Researcher: The target is an AlpA family transcriptional regulator from Bradyrhizobium.

Target sequence: MSEVLYLKSAQVRARYGGASDMWIVRRMRDDGFPEPVYFGAQRFWRERDLVTWEKQQIKSPKERPARDMRRVRAAKKVVRA

Starting antibody Fv, numbered sequentially along each chain: VH: EVQLQQSGAELVKPGASVKLSCTASGFTFTSPLMHWVKQRPEKGLEWIGRINLNNGETKYDPKFQDKATITADTSSNTAYLQLSSLTSEDTAVYYCAGPYRSGFKYWGQGTTLTVSS VL: DIQMTQSPASLSASVGETVTITCRASGNINDDLAWYQQKQGKSPQLLVYNADNLADGVPSRFSGSGSGTQYSLKINSLQPEDFGSYYCQHVSPYGVTFGGGTKLEIK

Predicted starting complex, target first:
């Protein structure tokens, strides 16, 4: 009997190397990342939906991600001091 | 290289319906999302809605929910925009577009729809 | 619902001048903003994404800046081929909003 596993936002972020909540939002915006289900007020993702999405990402050739200038701007601010 | 190829120009009468198409080709499409955008003559860009080509899920701008129906054929990487009860306000160029970061990098060539008696 | 207010609606400038177009969002959009150029009869073309990243092939005289709710597109040393319309855009998982556009005319 297969177990249905639901993950909270923190577990989803940890699954993807400590990604931010904004990373999840942007994956839904751009890459068809699964939308959460709500049990009460809290967001959950079914692990099997994440696995399905991961397989789709792995199969598809992708453009190399553009450098994120928000990180570059933050780094420049630190160095400026 | 992503290419979005749209169907040809349409001339239709008021009250009719029309179905426009957009096919992604030239490689594996990097995002399953396909957006539709309207541009009336000398007007700005208006978002109509989008579809997830993998699962058929749609979202619409509220002002188009009763005008537009977006569908897809995943086997051919084609999205469709159906517009119903056509009026002169539906005369526009319609674009399909694919997302890239915070914007749309991939655009179809546009389909001109003219609604005229 | 994020609203995008773009200004000015039209702008005239001479070749060699520097111009700035602005967009204001009704709430924080976390740098999730793009700029487009559209020449007459053509599809929009992406100039800037993530507020300040130049898309591939875009001349370095174009630059994007801003954060939070205030964003700008700057075109240094205007060229004849820069004539056309410009739009800002915010995309979210729930919807897409374009600015009203700026028509840039070369004197």
């Amino acid at each position: 009997m297969s177990e249905v596993l639901y993950l909270k936002s923190a577990q989803v972020r940890a699954r993807y190397g400590g990604a931010s909540d904004m990373w999840i939002v942007r994956r839904m915006r751009d890459d068809g990342f699964p939308e959460p289900v709500y049990f009460g007020a809290q967001r959950f993702w079914r692990e099997r939906d994440l696995v399905t999405w991961e397989k789709q990402q792995i199969k598809s050739p992708k453009e190399r991600p553009a450098r994120d200038m928000r990180r570059v701007r933050a780094a420049k601010k630190v160095v400026r001091a | 290289e992503v290419q979005l190829q749209q169907s040809g120009a349409e001339l239709v009468k008021p009250g009719a319906s029309v179905k426009l198409s957009c096919t992604a080709s030239g490689f594996t499409f990097t995002s399953p999302l396909m957006h539709w955008v309207k541009q009336r003559p000398e007007k700005g860009l208006e978002w109509i809605g989008r579809i997830n080509l993998n699962n058929g899920e749609t979202k619409y701008d509220p002002k188009f929910q009763d005008k537009a129906t977006i569908t897809a054929d995943t086997s051919s990487n084609t999205a469709y925009l159906q517009l119903s009860s056509l009026t002169s306000e539906d005369t526009a160029v319609y674009y399909c577009a694919g997302p890239y970061r915070s914007g749309f990098k991939y655009w179809g060539q546009g389909t001109t729809l003219t609604v005229s008696s | 619902d994020i609203q995008m207010t773009q200004s000015p609606a039209s702008l005239s400038a001479s070749v060699g001048e520097t111009v700035t177009i602005t967009c204001r969002a009704s709430g924080n959009i976390n740098d999730d903003l793009a700029w487009y150029q559209q020449k007459q009869g053509k599809s929009p073309q992406l100039l800037v994404y993530n507020a300040d990243n130049l898309a591939d092939g875009v001349p370095s005289r174009f630059s994007g800046s801003g954060s939070g709710t205030q964003y700008s597109l700057k075109i240094n040393s205007l060229q004849p081929e820069d004539f056309g319309s410009y739009y800002c855009q915010h995309v979210s998982p729930y919807g897409v909003t374009f600015g009203g556009g700026t028509k840039l005319e070369i004197k």

Modeller: All structures and changes in binding here are computed predictions, unconfirmed by measurement.

Researcher: What happens with VH R101T plus VL D31E, D52T and S92A?

Modeller: The variant ranks worse than the start, and its placement is uncertain. Originally, VH R101 hydrogen-bonds through its backbone to target R29 and rests against A66, while VL D31 and D52 form salt bridges with target R73. VL S92 only grazes target R29. Disturbing those charge pairs may hurt, but no edit is isolated.

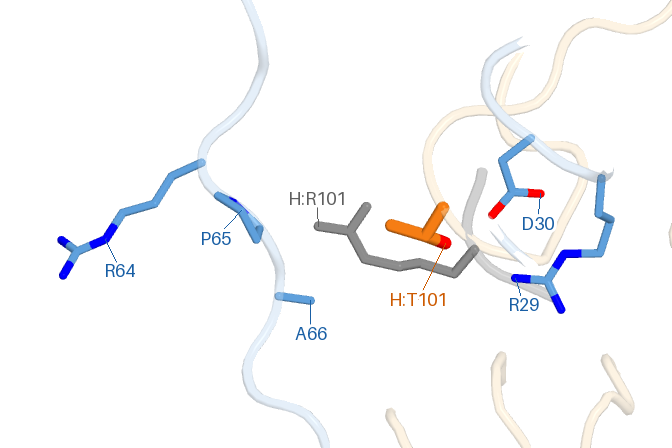
VH R101T overlaid on the earlier pose near target R29, P65 and A66, with the old side chain gray, the new orange and target residues blue. Each close-up shows one of several predicted models, with close polar atoms joined by dashes; the text follows the consensus of the predictions, so the two can differ.

Researcher: And VH Y106K with VL Y94F?

Modeller: Predicted binding is weaker, with no reliable pose. VH Y106 only brushes target E63, and VL Y94 target M28, so these faint contacts don't explain the loss.

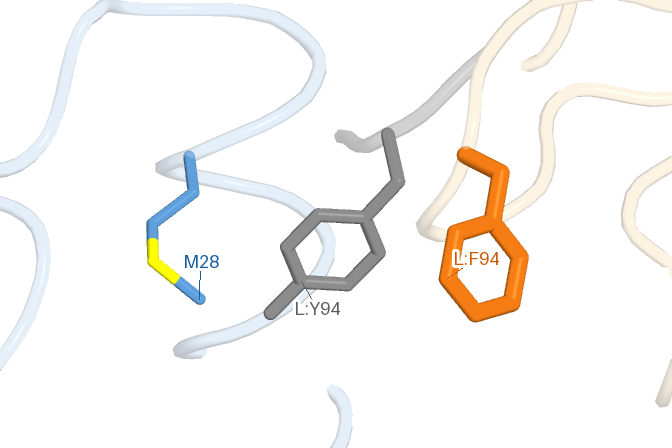
VL Y94F overlaid on the earlier pose beside target M28.

Researcher: What about VH S31G, L33S, N54P and Y100I?

Modeller: Computed binding goes down, and the complex becomes uncertain. VH S31 hydrogen-bonds to the backbone of target D30, VH L33 lies against that residue, and VH N54 hydrogen-bonds to target Q56. VH Y100 just skims target E63. The edits remove polar groups and hydrophobic bulk together, so the cause stays open.

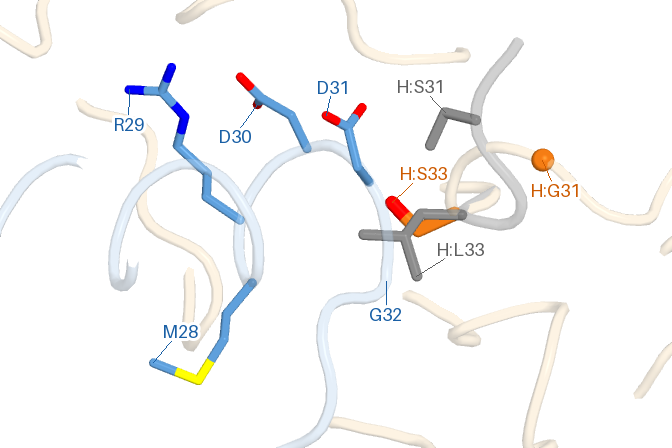
VH L33S and S31G overlaid on the earlier pose near target D30, D31 and G32.

Researcher: How does VH R101S do alone?

Modeller: It ranks about the same, so the start remains the working design. Serine keeps the backbone hydrogen bond to target R29 and leans on P65 instead of A66. VH Y100 and VL Y49 also reach target P65, and VH T30 meets target E63. A main-chain bond needs no particular side chain, which may explain the tolerance.

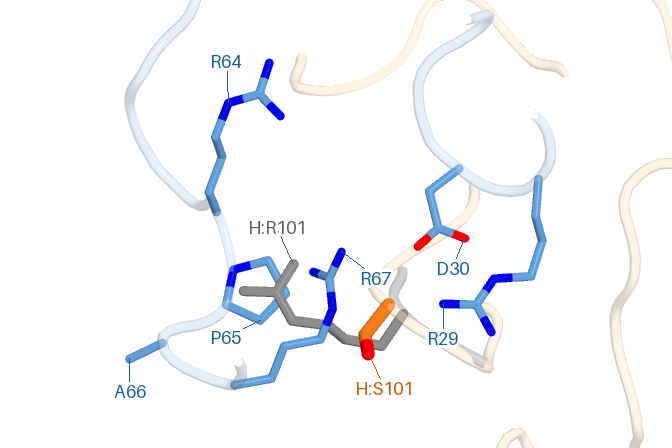
VH R101S near target R29, P65 and A66.

Researcher: And next door in CDR-H3, VH S102G?

Modeller: Predicted binding is much stronger, and this becomes the working design. Serine hardly reaches target R29, whereas glycine makes a backbone hydrogen bond to target D30. VL N50 gains a hydrogen bond to target R29 as VH R101 loses its own. Having no side chain, glycine probably lets the loop sit closer or adopt a more suitable bend.

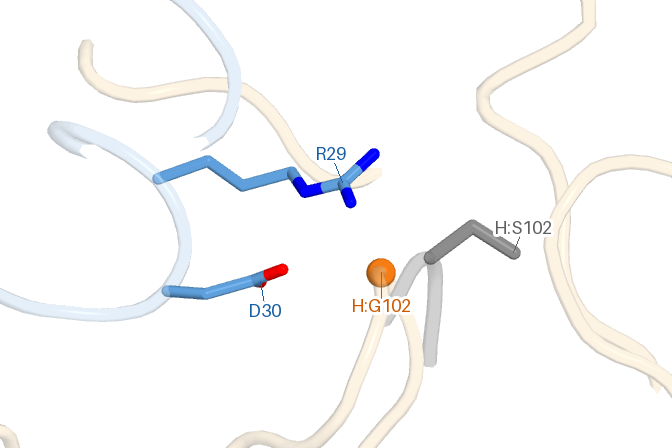
VH S102G beside target R29 and D30.

Researcher: What does VH R101S do in this background?

Modeller: Computed binding is essentially unchanged, and arginine stays. Its salt bridge with target D68 gives way to a backbone hydrogen bond from serine to target D30, and VL N50 loses its bond to target R29. Those changes may offset each other.

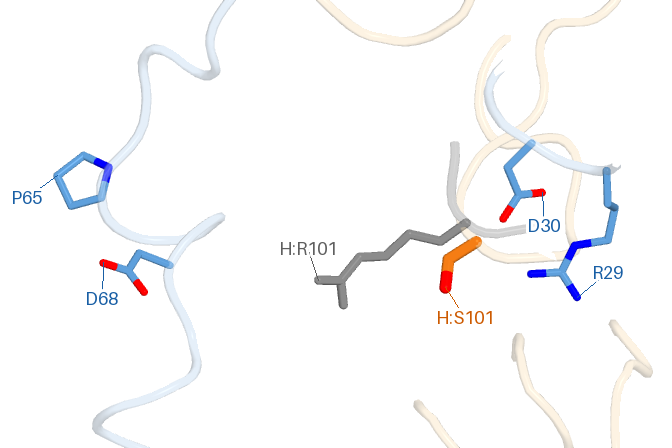
VH R101S near target R29, D30 and D68.

Researcher: Suppose VH N54H comes with VH G102S?

Modeller: That ranks far worse. Histidine scarcely meets target Q56, which asparagine both hydrogen-bonds to and lies against. Restoring serine removes the backbone bond to target D30, the pose shifts, and target R29 switches from VL N50 back to VH R101. Undoing the glycine gain could account for much of this, though histidine may contribute.

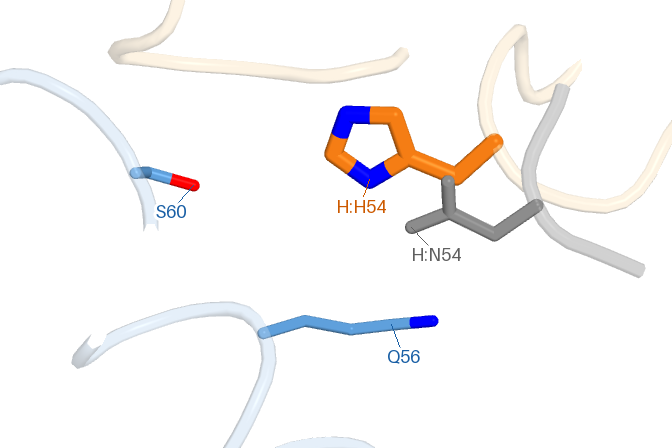
VH N54H near target Q56 and S60.

Researcher: What about VH N52L, in CDR-H2?

Modeller: Predicted binding is weaker. Both side chains only graze target G32, but with leucine present, VH L33 loses its packing there. The effect may be indirect, with asparagine helping to position the neighbouring loop.

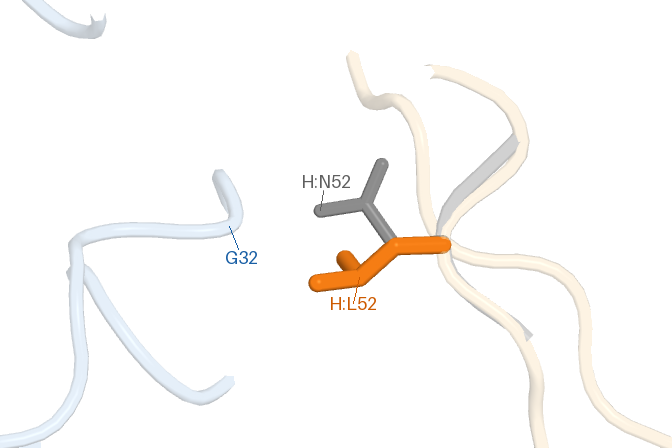
VH N52L beside target G32, with the old binder overlaid on the new pose.

Researcher: And VH L33P, in CDR-H1?

Modeller: Computed binding goes down sharply, leaving no dependable pose. Leucine covers target D30 and G32, where a helix gives way to a loop. Proline has less reach, restricts the backbone and lacks an amide hydrogen, so it could spoil both the packing and the binder's local shape.

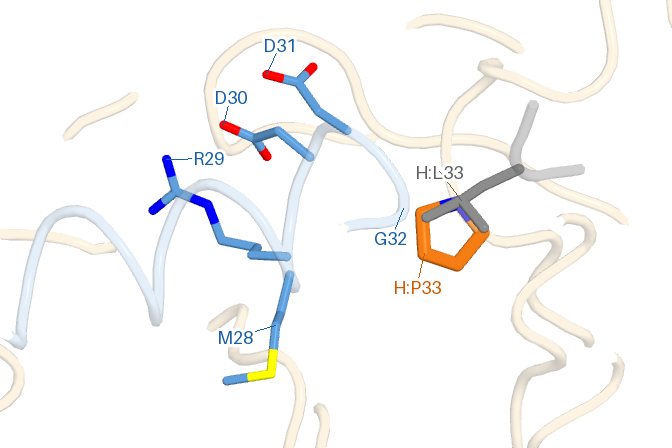
VH L33P near target D30, D31 and G32.

Researcher: How do VH E57I and VL V91I fare?

Modeller: The pair ranks better and joins the working design. VH position 57 has no lasting target contact before or after, and VL position 91 lies against target R29 either way, so the contacts give no clear explanation. Isoleucine may cover more of that arginine's hydrocarbon stem, or removing a negative charge near target E35 may help.

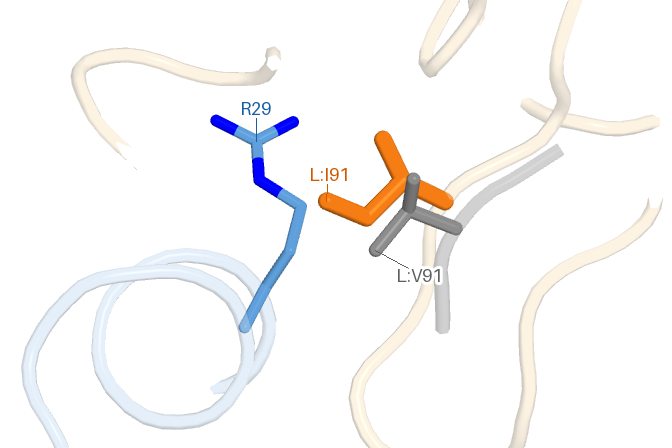
VL V91I beside target R29.

Researcher: Next, VH S31D, N52R and Y100W with VL P93M?

Modeller: Predicted binding is much weaker, and the docking is uncertain. VL P93 nestles against target V25, M28 and R29, a fit that flexible methionine may not reproduce. VH S31D replaces a hydrogen-bond donor with a negative charge beside target D30. VH N52 and Y100 offer little direct contact, but their larger replacements might crowd the site. Any of these could matter.

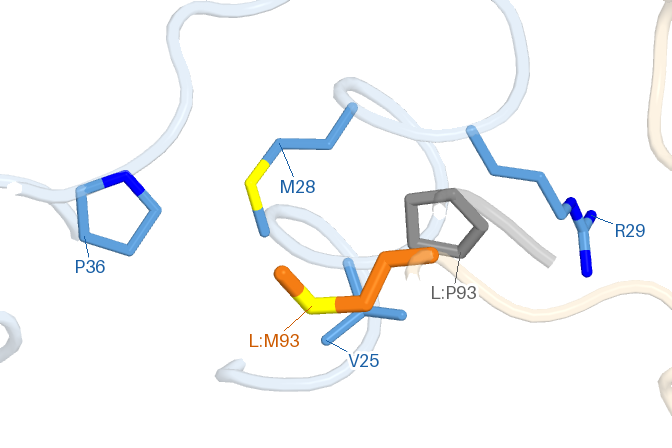
VL P93M near target V25, M28 and R29.

Researcher: What about VH P32Y and P99N with VL D52W and I91W?

Modeller: This ranks far worse, without a trustworthy pose. VH P32 sits against target D31 and G32, VH P99 brushes target R29 and D30, and VL I91 presses on target R29. VL D52 has no stable contact by now. Losing rigid prolines while adding large rings plausibly disrupts the fit.

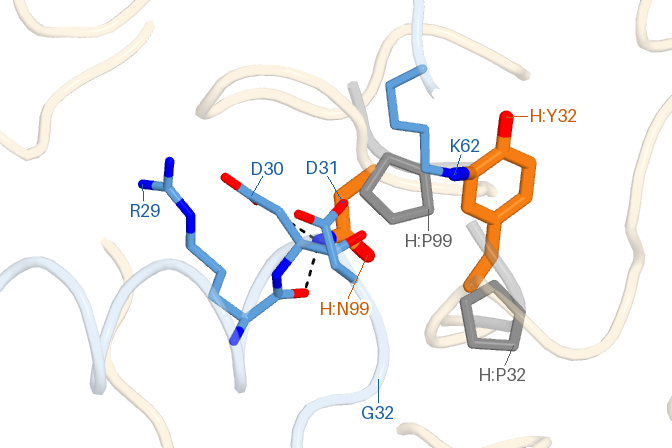
VH P32Y and P99N near target R29, D30, D31 and G32.

Researcher: And VH F29V with VH N52G?

Modeller: Computed binding goes down. Valine faintly reaches target S60, where phenylalanine has no regular contact, and glycine loses asparagine's slight touch on target G32. Such small differences explain little. Phenylalanine here usually supports CDR-H1 from within, so altered loop shape is one possibility.

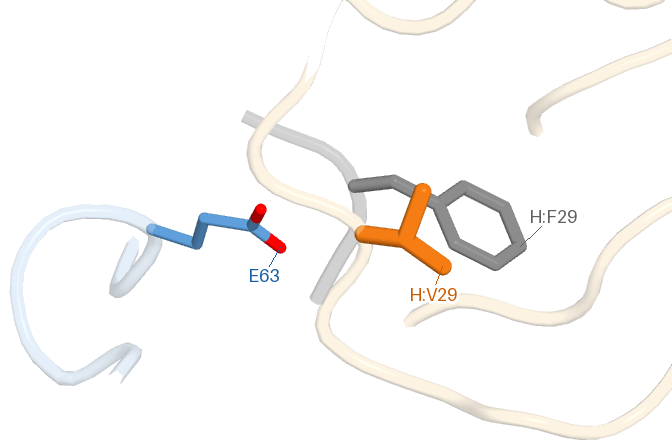
VH F29V with target E63.

Researcher: What comes of VH R50N and G102R with VL N50P and N53V?

Modeller: Predicted binding is far weaker, and no pose is convincing. The edits remove the VH R50 salt bridge to target E35 and the VL N50 amide that hydrogen-bonds to target R29 and D68. They also put a long side chain where VH G102 approaches target D30. VL N53 has no persistent contact. The individual costs can't be separated.

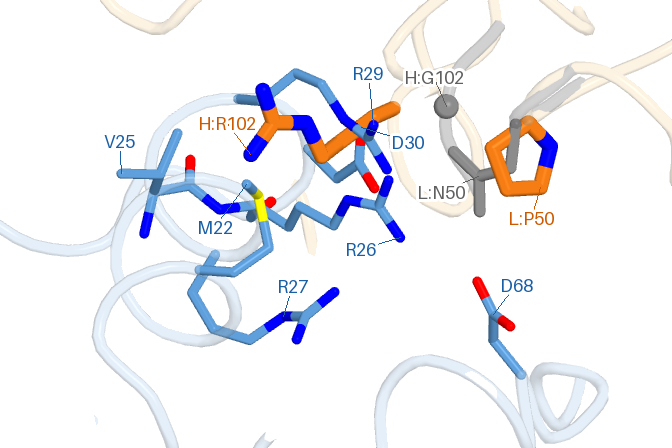
VH G102R and VL N50P overlaid on the earlier pose near target R29, D30 and D68.

Researcher: How about VH G56R and I57H with VL I91F and P93F?

Modeller: This ranks better, and all four edits enter the working design. VL F91 keeps the packing on target R29 and adds a backbone hydrogen bond to it. VL F93 lies against target M28, R29 and E35, leaving target V25 to VL Y94. VH L33 also reaches target R29. VH H57 gains a hydrogen bond to target E35, whose salt bridges with VH R50 and K59 disappear. VH position 56 still has no steady contact. Aromatic rings suit methionine and arginine, which may explain the gain, but the credit belongs to the set.

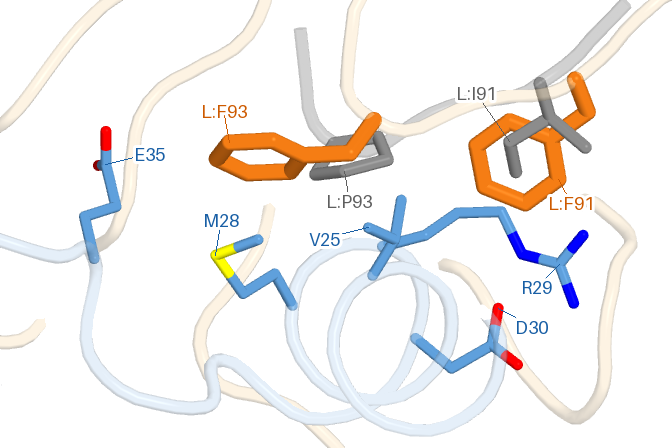
VL P93F and I91F near target V25, M28, R29 and E35.

Researcher: And VH R56G and G102S with VL F91R and F93P?

Modeller: Computed binding goes down steeply, and the pose moves. VH S102 loses the backbone bond to target D30, while VL P93 trades target E35 for V25. VL R91 bonds to the backbone of target R29 and forms a salt bridge with D30, but also brings its positive charge close to R29. VH L33 and VL N50 lose their hold on that arginine, although VH K59 regains target E35. Repulsion and the missing glycine probably outweigh the added salt bridges.

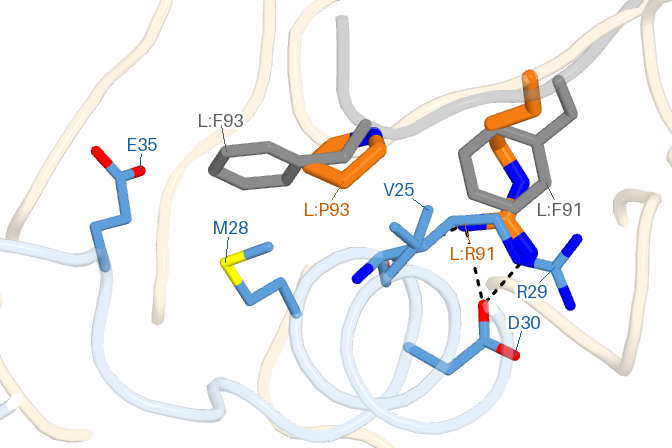
VL F93P and F91R near target M28, R29, D30 and E35.

Researcher: What about VH G102T with VL D31Q, L54T and Y94H?

Modeller: The variant ranks much worse and can't be placed with confidence. Branched threonine may obstruct the approach VH G102 makes to target D30, and histidine is a more polar partner for target V25 than VL Y94. VL D31 only skims target R26, and VL L54 has no stable contact. The glycine edit is a likely contributor, though it isn't isolated.

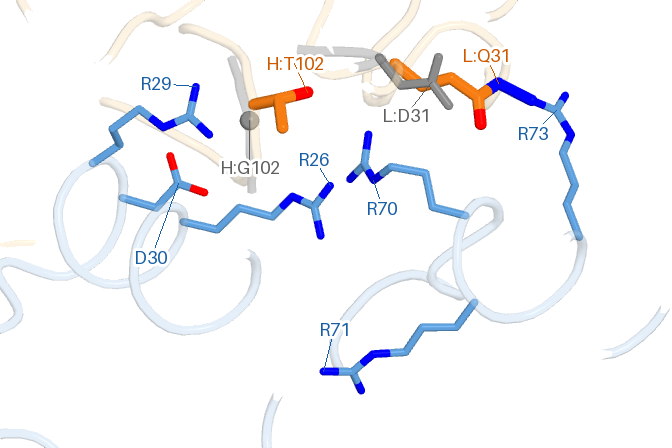
VH G102T and VL D31Q overlaid on the earlier pose near target R26, R29 and D30.

Researcher: And VH R101Q with VL F91Q?

Modeller: Predicted binding is much weaker. VH Q101 rests on target P65 just as arginine does. VL Q91 still lies against target R29 but loses the backbone bond, while the VL N50 bond to R29 and VL Y94 packing on target V25 both vanish. Since VH position 101 tolerates serine in earlier trials, losing the aromatic ring is the likelier cause.

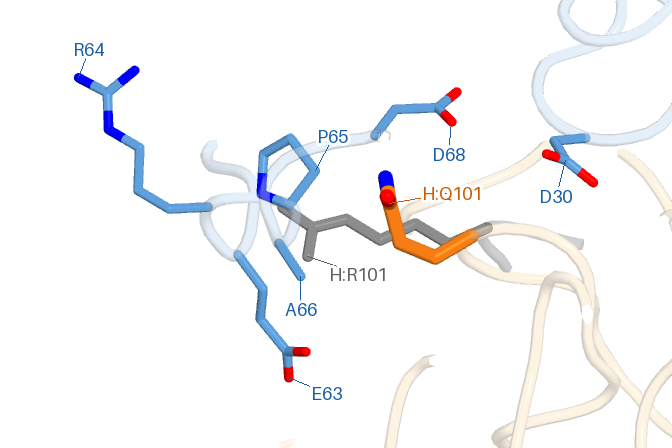
VH R101Q near target E63, P65 and D68.

Researcher: Which design is best overall, and what does this target want?

Modeller: The best carries VH G56R, E57H and S102G with VL V91F and P93F. It ranks far better than the start and has a confidently predicted interface.

Its sequence: VH: EVQLQQSGAELVKPGASVKLSCTASGFTFTSPLMHWVKQRPEKGLEWIGRINLNNRHTKYDPKFQDKATITADTSSNTAYLQLSSLTSEDTAVYYCAGPYRGGFKYWGQGTTLTVSS VL: DIQMTQSPASLSASVGETVTITCRASGNINDDLAWYQQKQGKSPQLLVYNADNLADGVPSRFSGSGSGTQYSLKINSLQPEDFGSYYCQHFSFYGVTFGGGTKLEIK

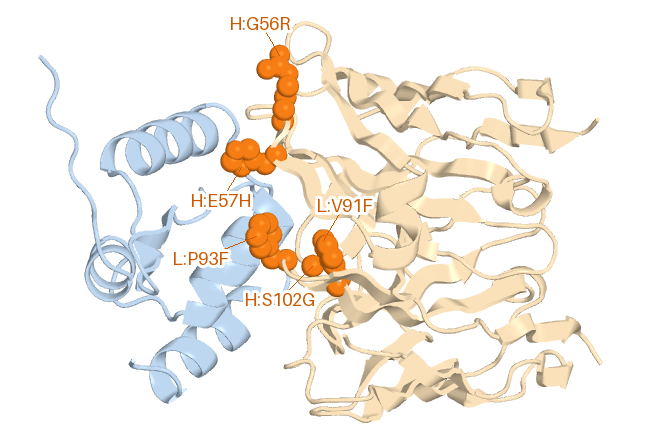
The whole final complex, with the target pale blue, the binder pale orange and side chains that differ from the start as orange spheres.

Modeller: The predictions favor a close fit around the target's helical stretch from M22 to D31, especially R29 and D30. The clearest preference is glycine at VH 102, whose backbone bonds to target D30. VH S31 supplies a hydroxyl there, while VH P32, L33 and P99 provide nonpolar packing across target R29, D30 and G32.

Hydrophobic side chains suit VL 91 and 93, with phenylalanines around target M28 and R29 in the best combination and VL Y94 on target V25. Polar partners complete the site: acidic VL D32 for target R26 and R29, VL N50 for target R29, and VH H57 for target E35. VH 101 appears more forgiving.

The predictions disfavor proline at VH 33 and leucine at VH 52. On evidence that comes largely from combined edits, they also argue against any side chain at VH 102, and against arginine, glutamine or oversized tryptophan at VL 91.